# Substitutions in a minibinder against MraZ

The target was the transcriptional regulator MraZ from Prolixibacteraceae.

Target sequence: MAFFAGTYQATIDDKGRVVLPSAFKKAMGENIPDQVVLEKNRLGKCLDIHPMEVWQEKVEKFQAKVRASTNPAHFAALRQYFRNFAPVSLAANGRINIPDEYLKYANLEGKVTFLGMGASISLSNEIVAEADDISDDAYLDMLREFDL

Starting binder sequence: SSIFFDQDDEVGRIMERFLREEFRRLLIKAAEEMAGIGELNVDALFAKMVRDFRAAGGDPSEIAPFPRSDFESAVDEVRRRQ

A model of the two together, with the target as the first chain:
Amino acid sequence: MAFFAGTYQATIDDKGRVVLPSAFKKAMGENIPDQVVLEKNRLGKCLDIHPMEVWQEKVEKFQAKVRASTNPAHFAALRQYFRNFAPVSLAANGRINIPDEYLKYANLEGKVTFLGMGASISLSNEIVAEADDISDDAYLDMLREFDL
Amino acid sequence: SSIFFDQDDEVGRIMERFLREEFRRLLIKAAEEMAGIGELNVDALFAKMVRDFRAAGGDPSEIAPFPRSDFESAVDEVRRRQ
């Protein structure tokens, strides 16, 4: 399992192309996967970037909570939850193409900030990065909800 | 066949599977309730699902993508359990 740490600046072009920091590419090891999953972060105006196995575990935990109820509204929530994800190709040099919808959601253009969050990576613009988009308390509460 | 997500993509296949599994669980529960009052058939099951979604504050159009064969399968399964 990769572990992502540190804060890195990058530049995203007008077609949504950006290169992952070399430290994060190195953290993925010698066999870099050909795809990762983007998520629209609901707690801030940023994107989360998940390795496939991290994303699958996250979704399975969410589905288990929905399954504990037979309320039809929870089915709608599951469907809405899934619309927040997009798989993207990861090139050998670490390049990803961020879909236009995700660029607009996180207001990404020009200078962007990558933040290692342990199992996943956060990507935000400089305004959000300087404003601290997710508090440590909110992050810790989320970890406690997932019994981590 | 795919209802919601691109099947050429592993992420899409996983998400589609989860949605279909959850919908089937809801269908079986509704069909068991209809069987309990002696009114189970495919059209009644569909009408019940529409009512249950609306009552829960959901959008009944979310049921529309699911084919009649899913409802038929649920009715058949509940009848076999009886």

All the structures and outcomes here were computed predictions, and none was checked by experiment.

## G58V

We begin with mutant G58V; predicted binding to the target was greatly enhanced over the starting design. Gly58, in a binder loop, had no side chain to offer and made no lasting contact. Valine rested against the target's Pro72, Ala73 and Ala76. These small residues formed a nonpolar patch on a helix, and covering it with a compact hydrophobic group probably explained the gain. This design became the running best.

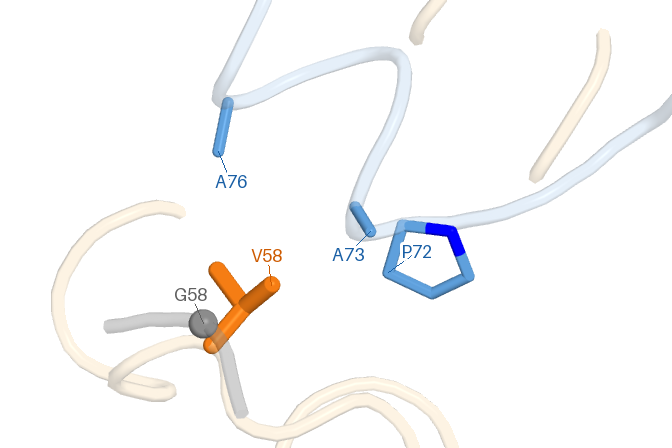
G58V, with the old residue in gray, the new side chain in orange, and the target's Pro72, Ala73 and Ala76 in blue. Here and below, any dashes link polar atoms that lie close in one sampled model; the description keeps to bonds found in a majority of the models.

## K29H

What was modeled next was K29H, and it appeared to leave binding about where the running best had it. Lys29, on the binder's first helix, lay against the target's loop residue Thr70, and histidine did the same. Nearby contacts shifted, with binder Arg25 trading a hydrogen bond to target Thr70 for one to the backbone of target Val66. The substitution was not carried forward.

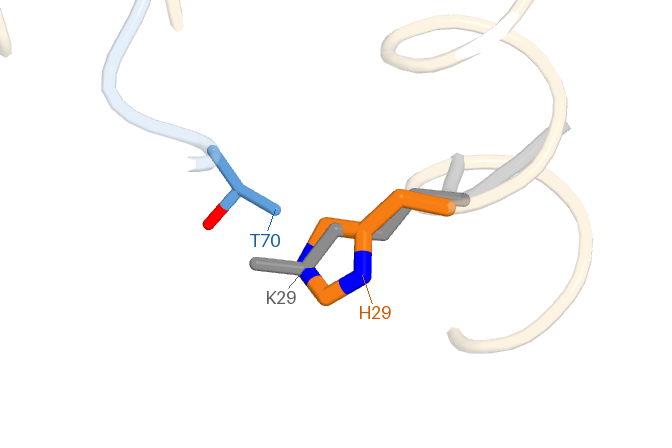
K29H beside the target's Thr70.

## M15I/F18Y

Owing to M15I/F18Y, the predicted complex weakened. On the binder's first helix, Met15 had reached the target's Trp55, Phe82 and Phe85, and the shorter, branched isoleucine lost Phe85. Tyrosine at binder position 18 kept the target's Val59, Gln63 and Phe82 but lost Glu60. Either poorer filling of the aromatic site or the added hydroxyl could have been responsible, and this design could not separate them. Both were dropped.

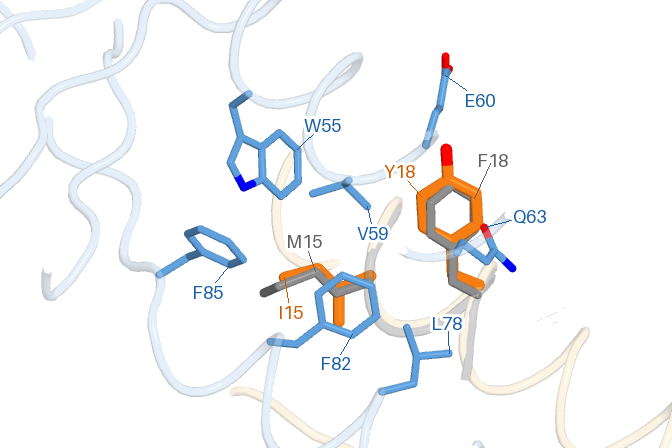
M15I/F18Y among the target's Trp55, Val59, Glu60, Gln63, Phe82 and Phe85.

## E62L

For the E62L variant, binding was expected to be stronger than the running best's. Glu62, on the binder's third helix, had formed a salt bridge with the target's Arg79. Leucine gave that up and nestled against the target's Phe75, Ala76 and Arg79. An exposed salt bridge is often worth little, because water serves both charges well, and nonpolar contact seemed the better bargain here. E62L joined G58V in the running best.

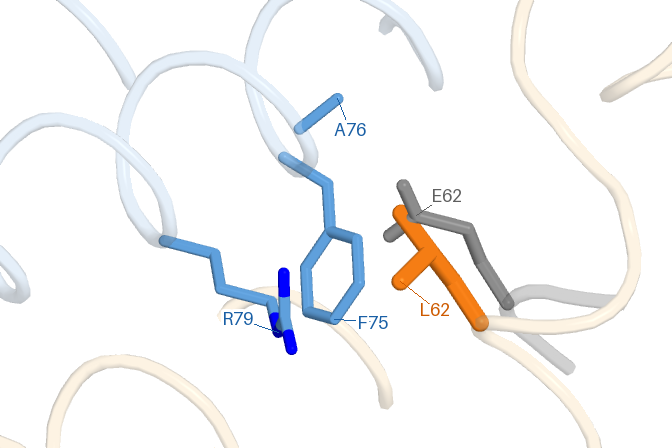
E62L with the target's Phe75, Ala76 and Arg79.

## D9P/R25G

Then came D9P/R25G, predicted to bind far more loosely than the running best. Binder Arg25, on the first helix, had hydrogen-bonded to the target's Thr70 and to the backbone of its Arg67 and Ser69, despite the nearby positive charge. Glycine lost those bonds, and it also tends to destabilize helices. In the binder's opening loop, Asp9 had only grazed target Pro87, and proline made no stable contact. Losing the arginine looked the likelier cause, though neither substitution was tried alone. Neither was kept.

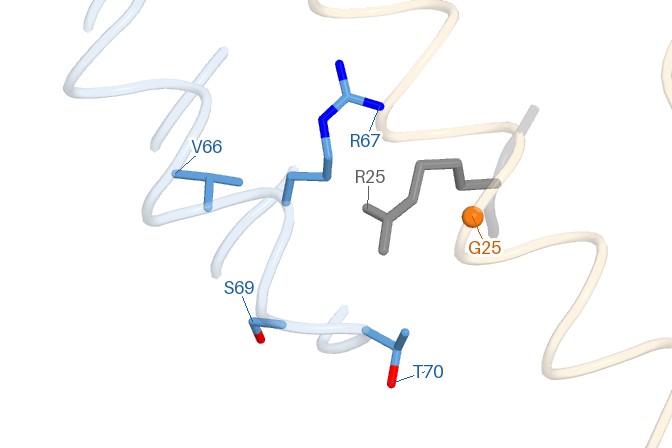
R25G with the target's Val66, Arg67, Ser69 and Thr70.

## M15F

The computed effect of M15F on binding, judged against the running best, was a large reduction. Phenylalanine retained methionine's partners, the target's Trp55, Phe82 and Phe85, and even added Val59, so the local contacts did not explain the result. Farther off, binder Leu62 lost target Phe75. Perhaps a rigid ring could not settle where a flexible chain had, and shifted the binder. Methionine stayed.

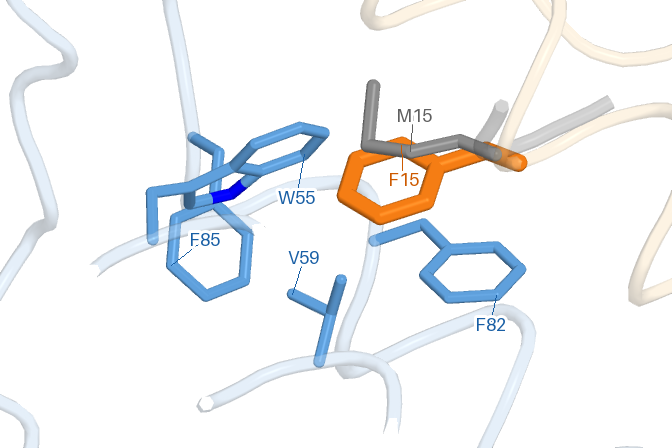
M15F among the target's Trp55, Val59, Phe82 and Phe85.

## E21K

With mutant E21K, predicted target binding was sharply diminished. Glu21, on the binder's first helix, had made a salt bridge with the target's Arg67, whereas lysine merely brushed target Gln63. Binder Arg25 also lost its hydrogen bond to target Thr70. The reversal put another positive charge into a region that already held both of those arginines, so repulsion was a plausible cause. The design was set aside.

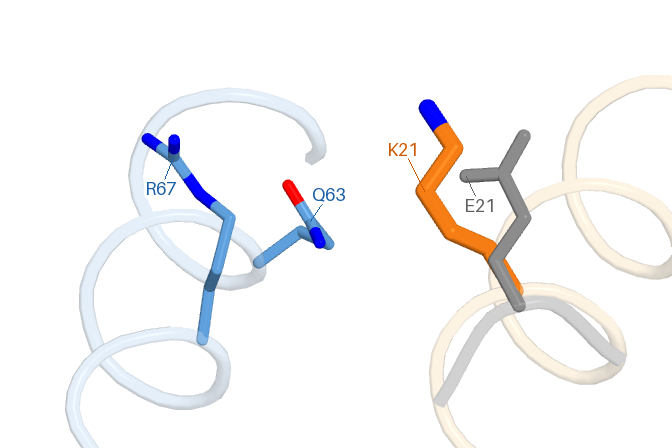
E21K near the target's Gln63 and Arg67.

## F5G/E10A

The model in this case carried F5G/E10A, which appeared to impair binding. Phe5, in the binder's opening loop, had leaned on the target's Phe82, while binder Glu10, on the first helix, had only skimmed target Met52. Neither replacement held a contact, and binder Phe4 came away from target Arg79. Removing the ring may have loosened the whole loop, although a contribution from E10A could not be excluded. The running best stood.

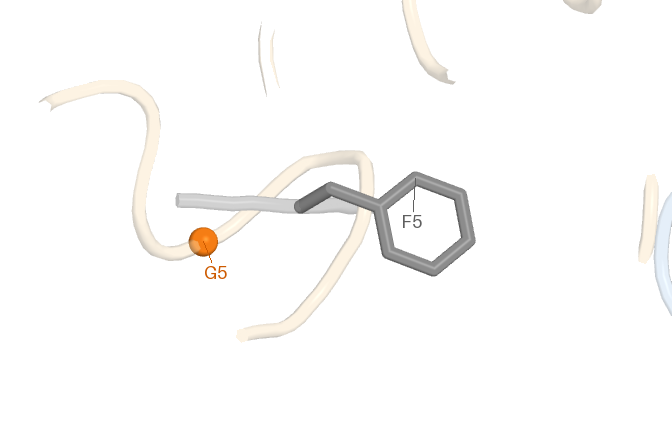
F5G, with the old binder laid onto the new pose and no target residue near enough to draw.

## V58W

Owing to V58W, the modeled complex weakened greatly. Binder Val58 had fitted against the target's Pro72, Ala73 and Ala76. With tryptophan, the binder could not be placed reliably, so there were no new contacts to interpret. Since valine had also outranked glycine, a reasonable inference was that this patch had room for a small hydrophobic group but not a bulky one. Valine was retained.

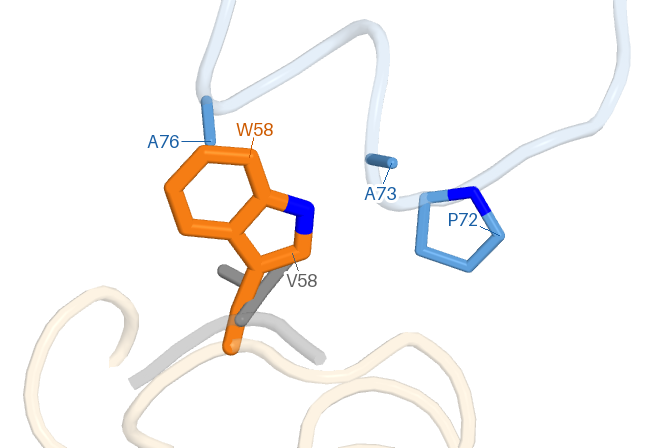
V58W with the target's Pro72, Ala73 and Ala76.

## V11F/K29S

For V11F/K29S, the expectation was much weaker binding than the running best's. Val11, early in the binder's first helix, had touched the target's Met52, Trp55 and Pro87. Phenylalanine left Met52 and spread onto the target's Val37, Phe85 and Ala86, while binder Met15 lost its own contact with Phe85. Serine at binder position 29 stayed beside target Thr70 without lysine's hydrogen bond to its backbone. Crowding by the ring was one possible cause, and the missing bond another. Neither substitution went forward.

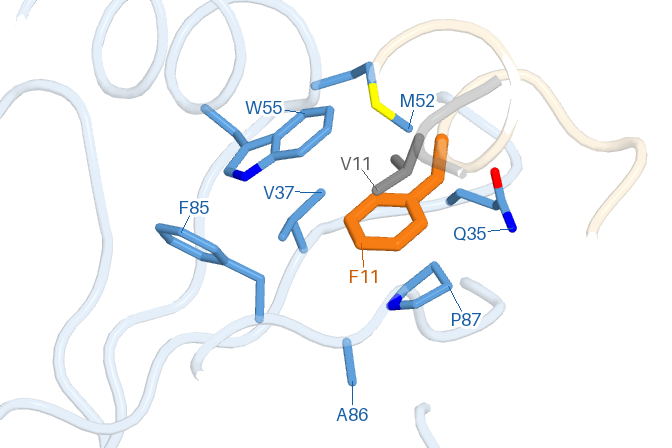
V11F among the target's Val37, Met52, Trp55, Phe85, Ala86 and Pro87.

## L19K

Next was L19K, with a predicted grip far looser than the running best's. Leu19, in the middle of the binder's first helix, had sat among the target's Phe75, Leu78, Arg79 and Phe82. Lysine kept only Phe82, and the binder's Phe4 and Phe5 lost their contacts too. A charge is costly to bury in a largely hydrophobic site, and the target's arginine probably made a positive one still less welcome. Leucine stayed.

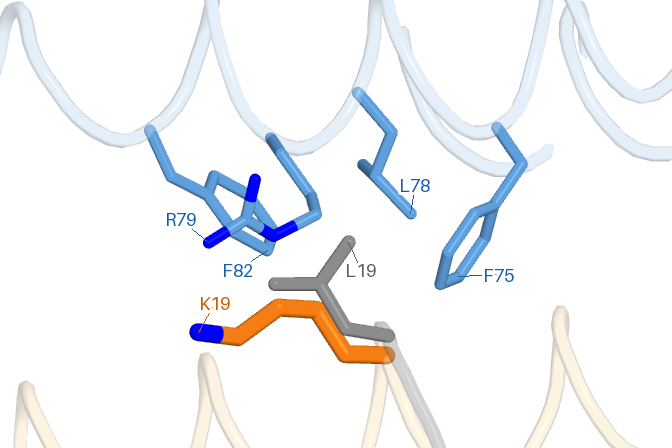
L19K with the target's Phe75, Leu78, Arg79 and Phe82.

## V11F/K29Q

Judged against the running best, the predicted effect of V11F/K29Q was a large reduction in binding. Binder Gln29 both touched and hydrogen-bonded to target Thr70. Binder Phe11 again reached the target's Val37, Phe85 and Ala86, and again binder Met15 lost target Phe85 and binder Glu22 lost target Val66. The same pattern with a different residue at position 29 pointed toward the bulky ring, although V11F was never isolated. This pair was also left behind.

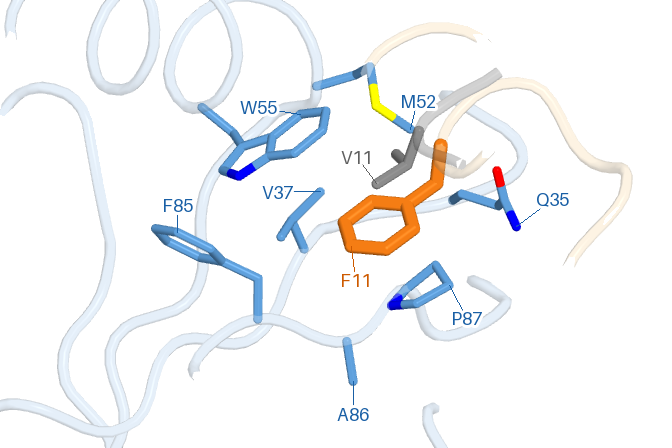
V11F in the V11F/K29Q design, with the target's Val37, Met52, Trp55, Phe85, Ala86 and Pro87.

## L19F

In mutant L19F, computed target binding was diminished. The ring kept the target's Phe75, Leu78 and Arg79 but missed Phe82, which leucine had reached. Along the helix, binder Arg25 lost its hydrogen bond to target Thr70, and binder Leu26 lost target Asn71. The penalty was smaller than lysine's, suggesting that this site needed hydrophobic character first and leucine's shape as well. The running best was unchanged.

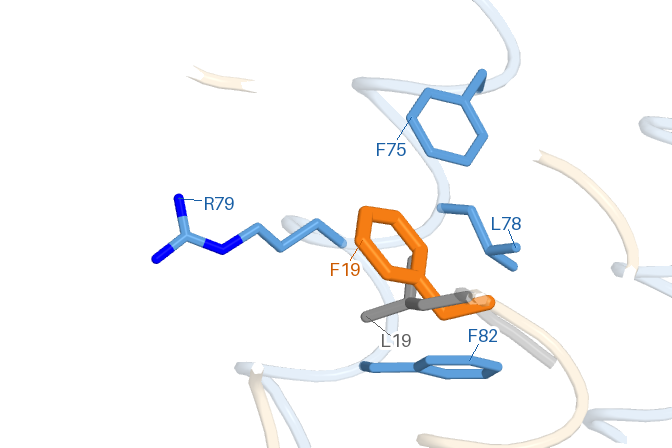
L19F with the target's Phe75, Leu78, Arg79 and Phe82.

## F18L

What was modeled here was F18L, and it appeared to leave binding essentially unaffected. Binder Phe18 had lain across the target's Val59, Glu60, Gln63 and Phe82, whereas leucine touched only Gln63 and Phe82. The aromatic ring and its longer reach therefore seemed dispensable. With no clear gain, the substitution was not adopted.

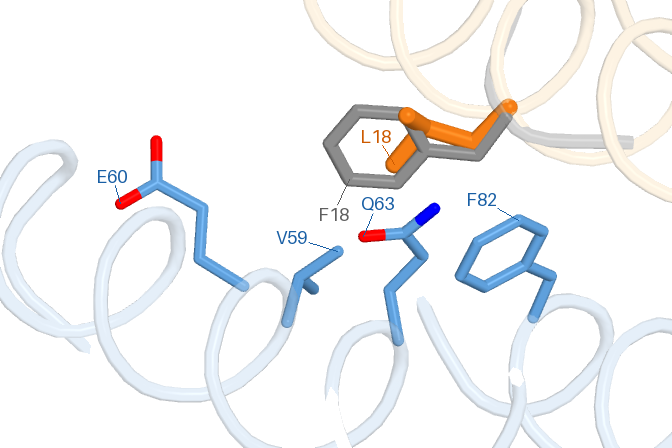
F18L with the target's Val59, Glu60, Gln63 and Phe82.

## E21D

With E21D, the predicted complex stayed about as strong as before. The shorter aspartate lost binder Glu21's salt bridge to target Arg67 and found no other steady partner. That bridge apparently contributed little, so the earlier penalty for lysine more likely came from adding a positive charge than from breaking the pair. Glutamate remained.

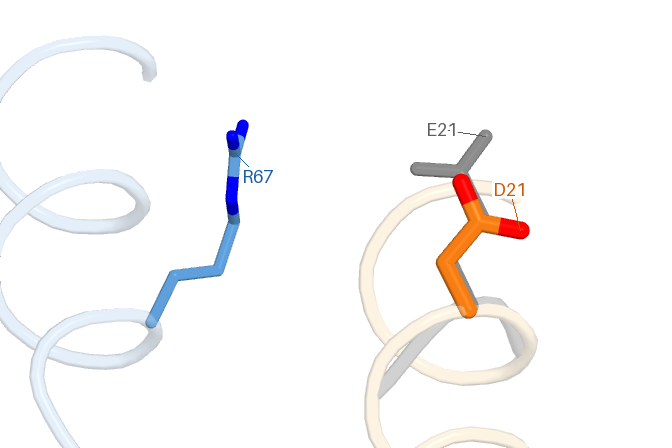
E21D near the target's Arg67.

## F18I/K29H

For the F18I/K29H variant, we expected from the prediction stronger binding than the running best's. Binder Ile18 kept the target's Gln63 and Phe82 while releasing Val59 and Glu60. Binder His29 lay against target Thr70 without lysine's hydrogen bond to its backbone. Between them, the binder's Glu21 and Glu22 gained hydrogen bonds to target Gln63, while its Arg25 and Leu26 lost some contacts around target Thr70 to Pro72.

A smaller residue at position 18 may have helped that polar network form, yet leucine there had been neutral, as had K29H on an earlier background. The credit therefore belonged to the pair, and both entered the running best.

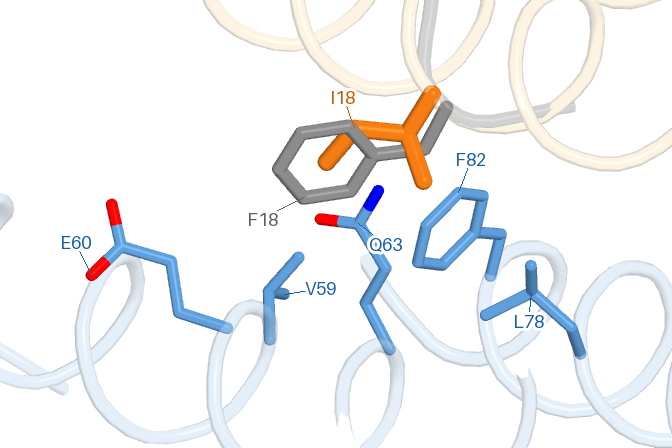
F18I with the target's Val59, Glu60, Gln63, Leu78 and Phe82.

## A56K/L62I

Then came A56K/L62I, with predicted binding probably indistinguishable from the running best's. Ala56, on the binder's second helix, had touched target Pro72, and lysine added target Asn71. Isoleucine at binder position 62 preserved leucine's contacts with the target's Phe75, Ala76 and Arg79, while binder Val58 lost target Pro72. Both substitutions may have been tolerated, or their effects may have canceled. Neither was kept.

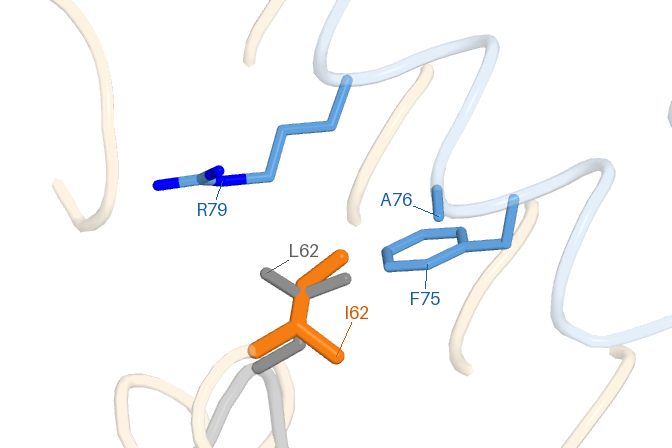
L62I with the target's Phe75, Ala76 and Arg79.

## F18I/K29H/G58V/E62L

The best design overall carried F18I/K29H/G58V/E62L. It ranked far above the start in predicted binding, and its interface was modeled with confidence.

Final binder sequence: SSIFFDQDDEVGRIMERILREEFRRLLIHAAEEMAGIGELNVDALFAKMVRDFRAAGVDPSLIAPFPRSDFESAVDEVRRRQ

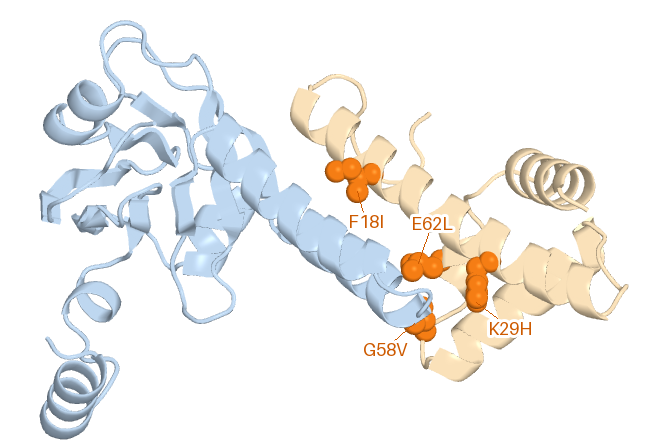
The whole final complex, with the target in pale blue, the binder in pale orange and the F18I/K29H/G58V/E62L side chains as orange spheres.

So what did MraZ want from a binder? The predictions favored a first helix with closely fitted hydrophobic side chains. Binder Val11 and Met15 met the surface around target Trp55, and binder Leu19 sat among the target's Phe75, Leu78, Arg79 and Phe82. Binder position 18 needed no ring, and did best as isoleucine paired with His29. The binder's Phe4 and Phe5 covered the target's Arg79 and Phe82, while its Phe23, Leu26, Phe53 and Phe66, never varied, surrounded target Phe75.

The predictions also favored modest aliphatic residues against the target helix running through Pro72 to Arg79, namely valine at binder position 58 and leucine, or perhaps isoleucine, at 62. Along the polar stretch from target Gln63 to Thr70, the preferred designs kept an acidic residue at binder position 21 and the hydrogen bonds from binder Arg25 to the target's backbone.

They disfavored lysine at binder positions 19 and 21, phenylalanine at 15 and 19 and probably at 11, and tryptophan at 58, as well as the designs with glycine at 5 or 25. Against this target, a side chain that matched the space generally fared better in prediction than a larger one that reached farther.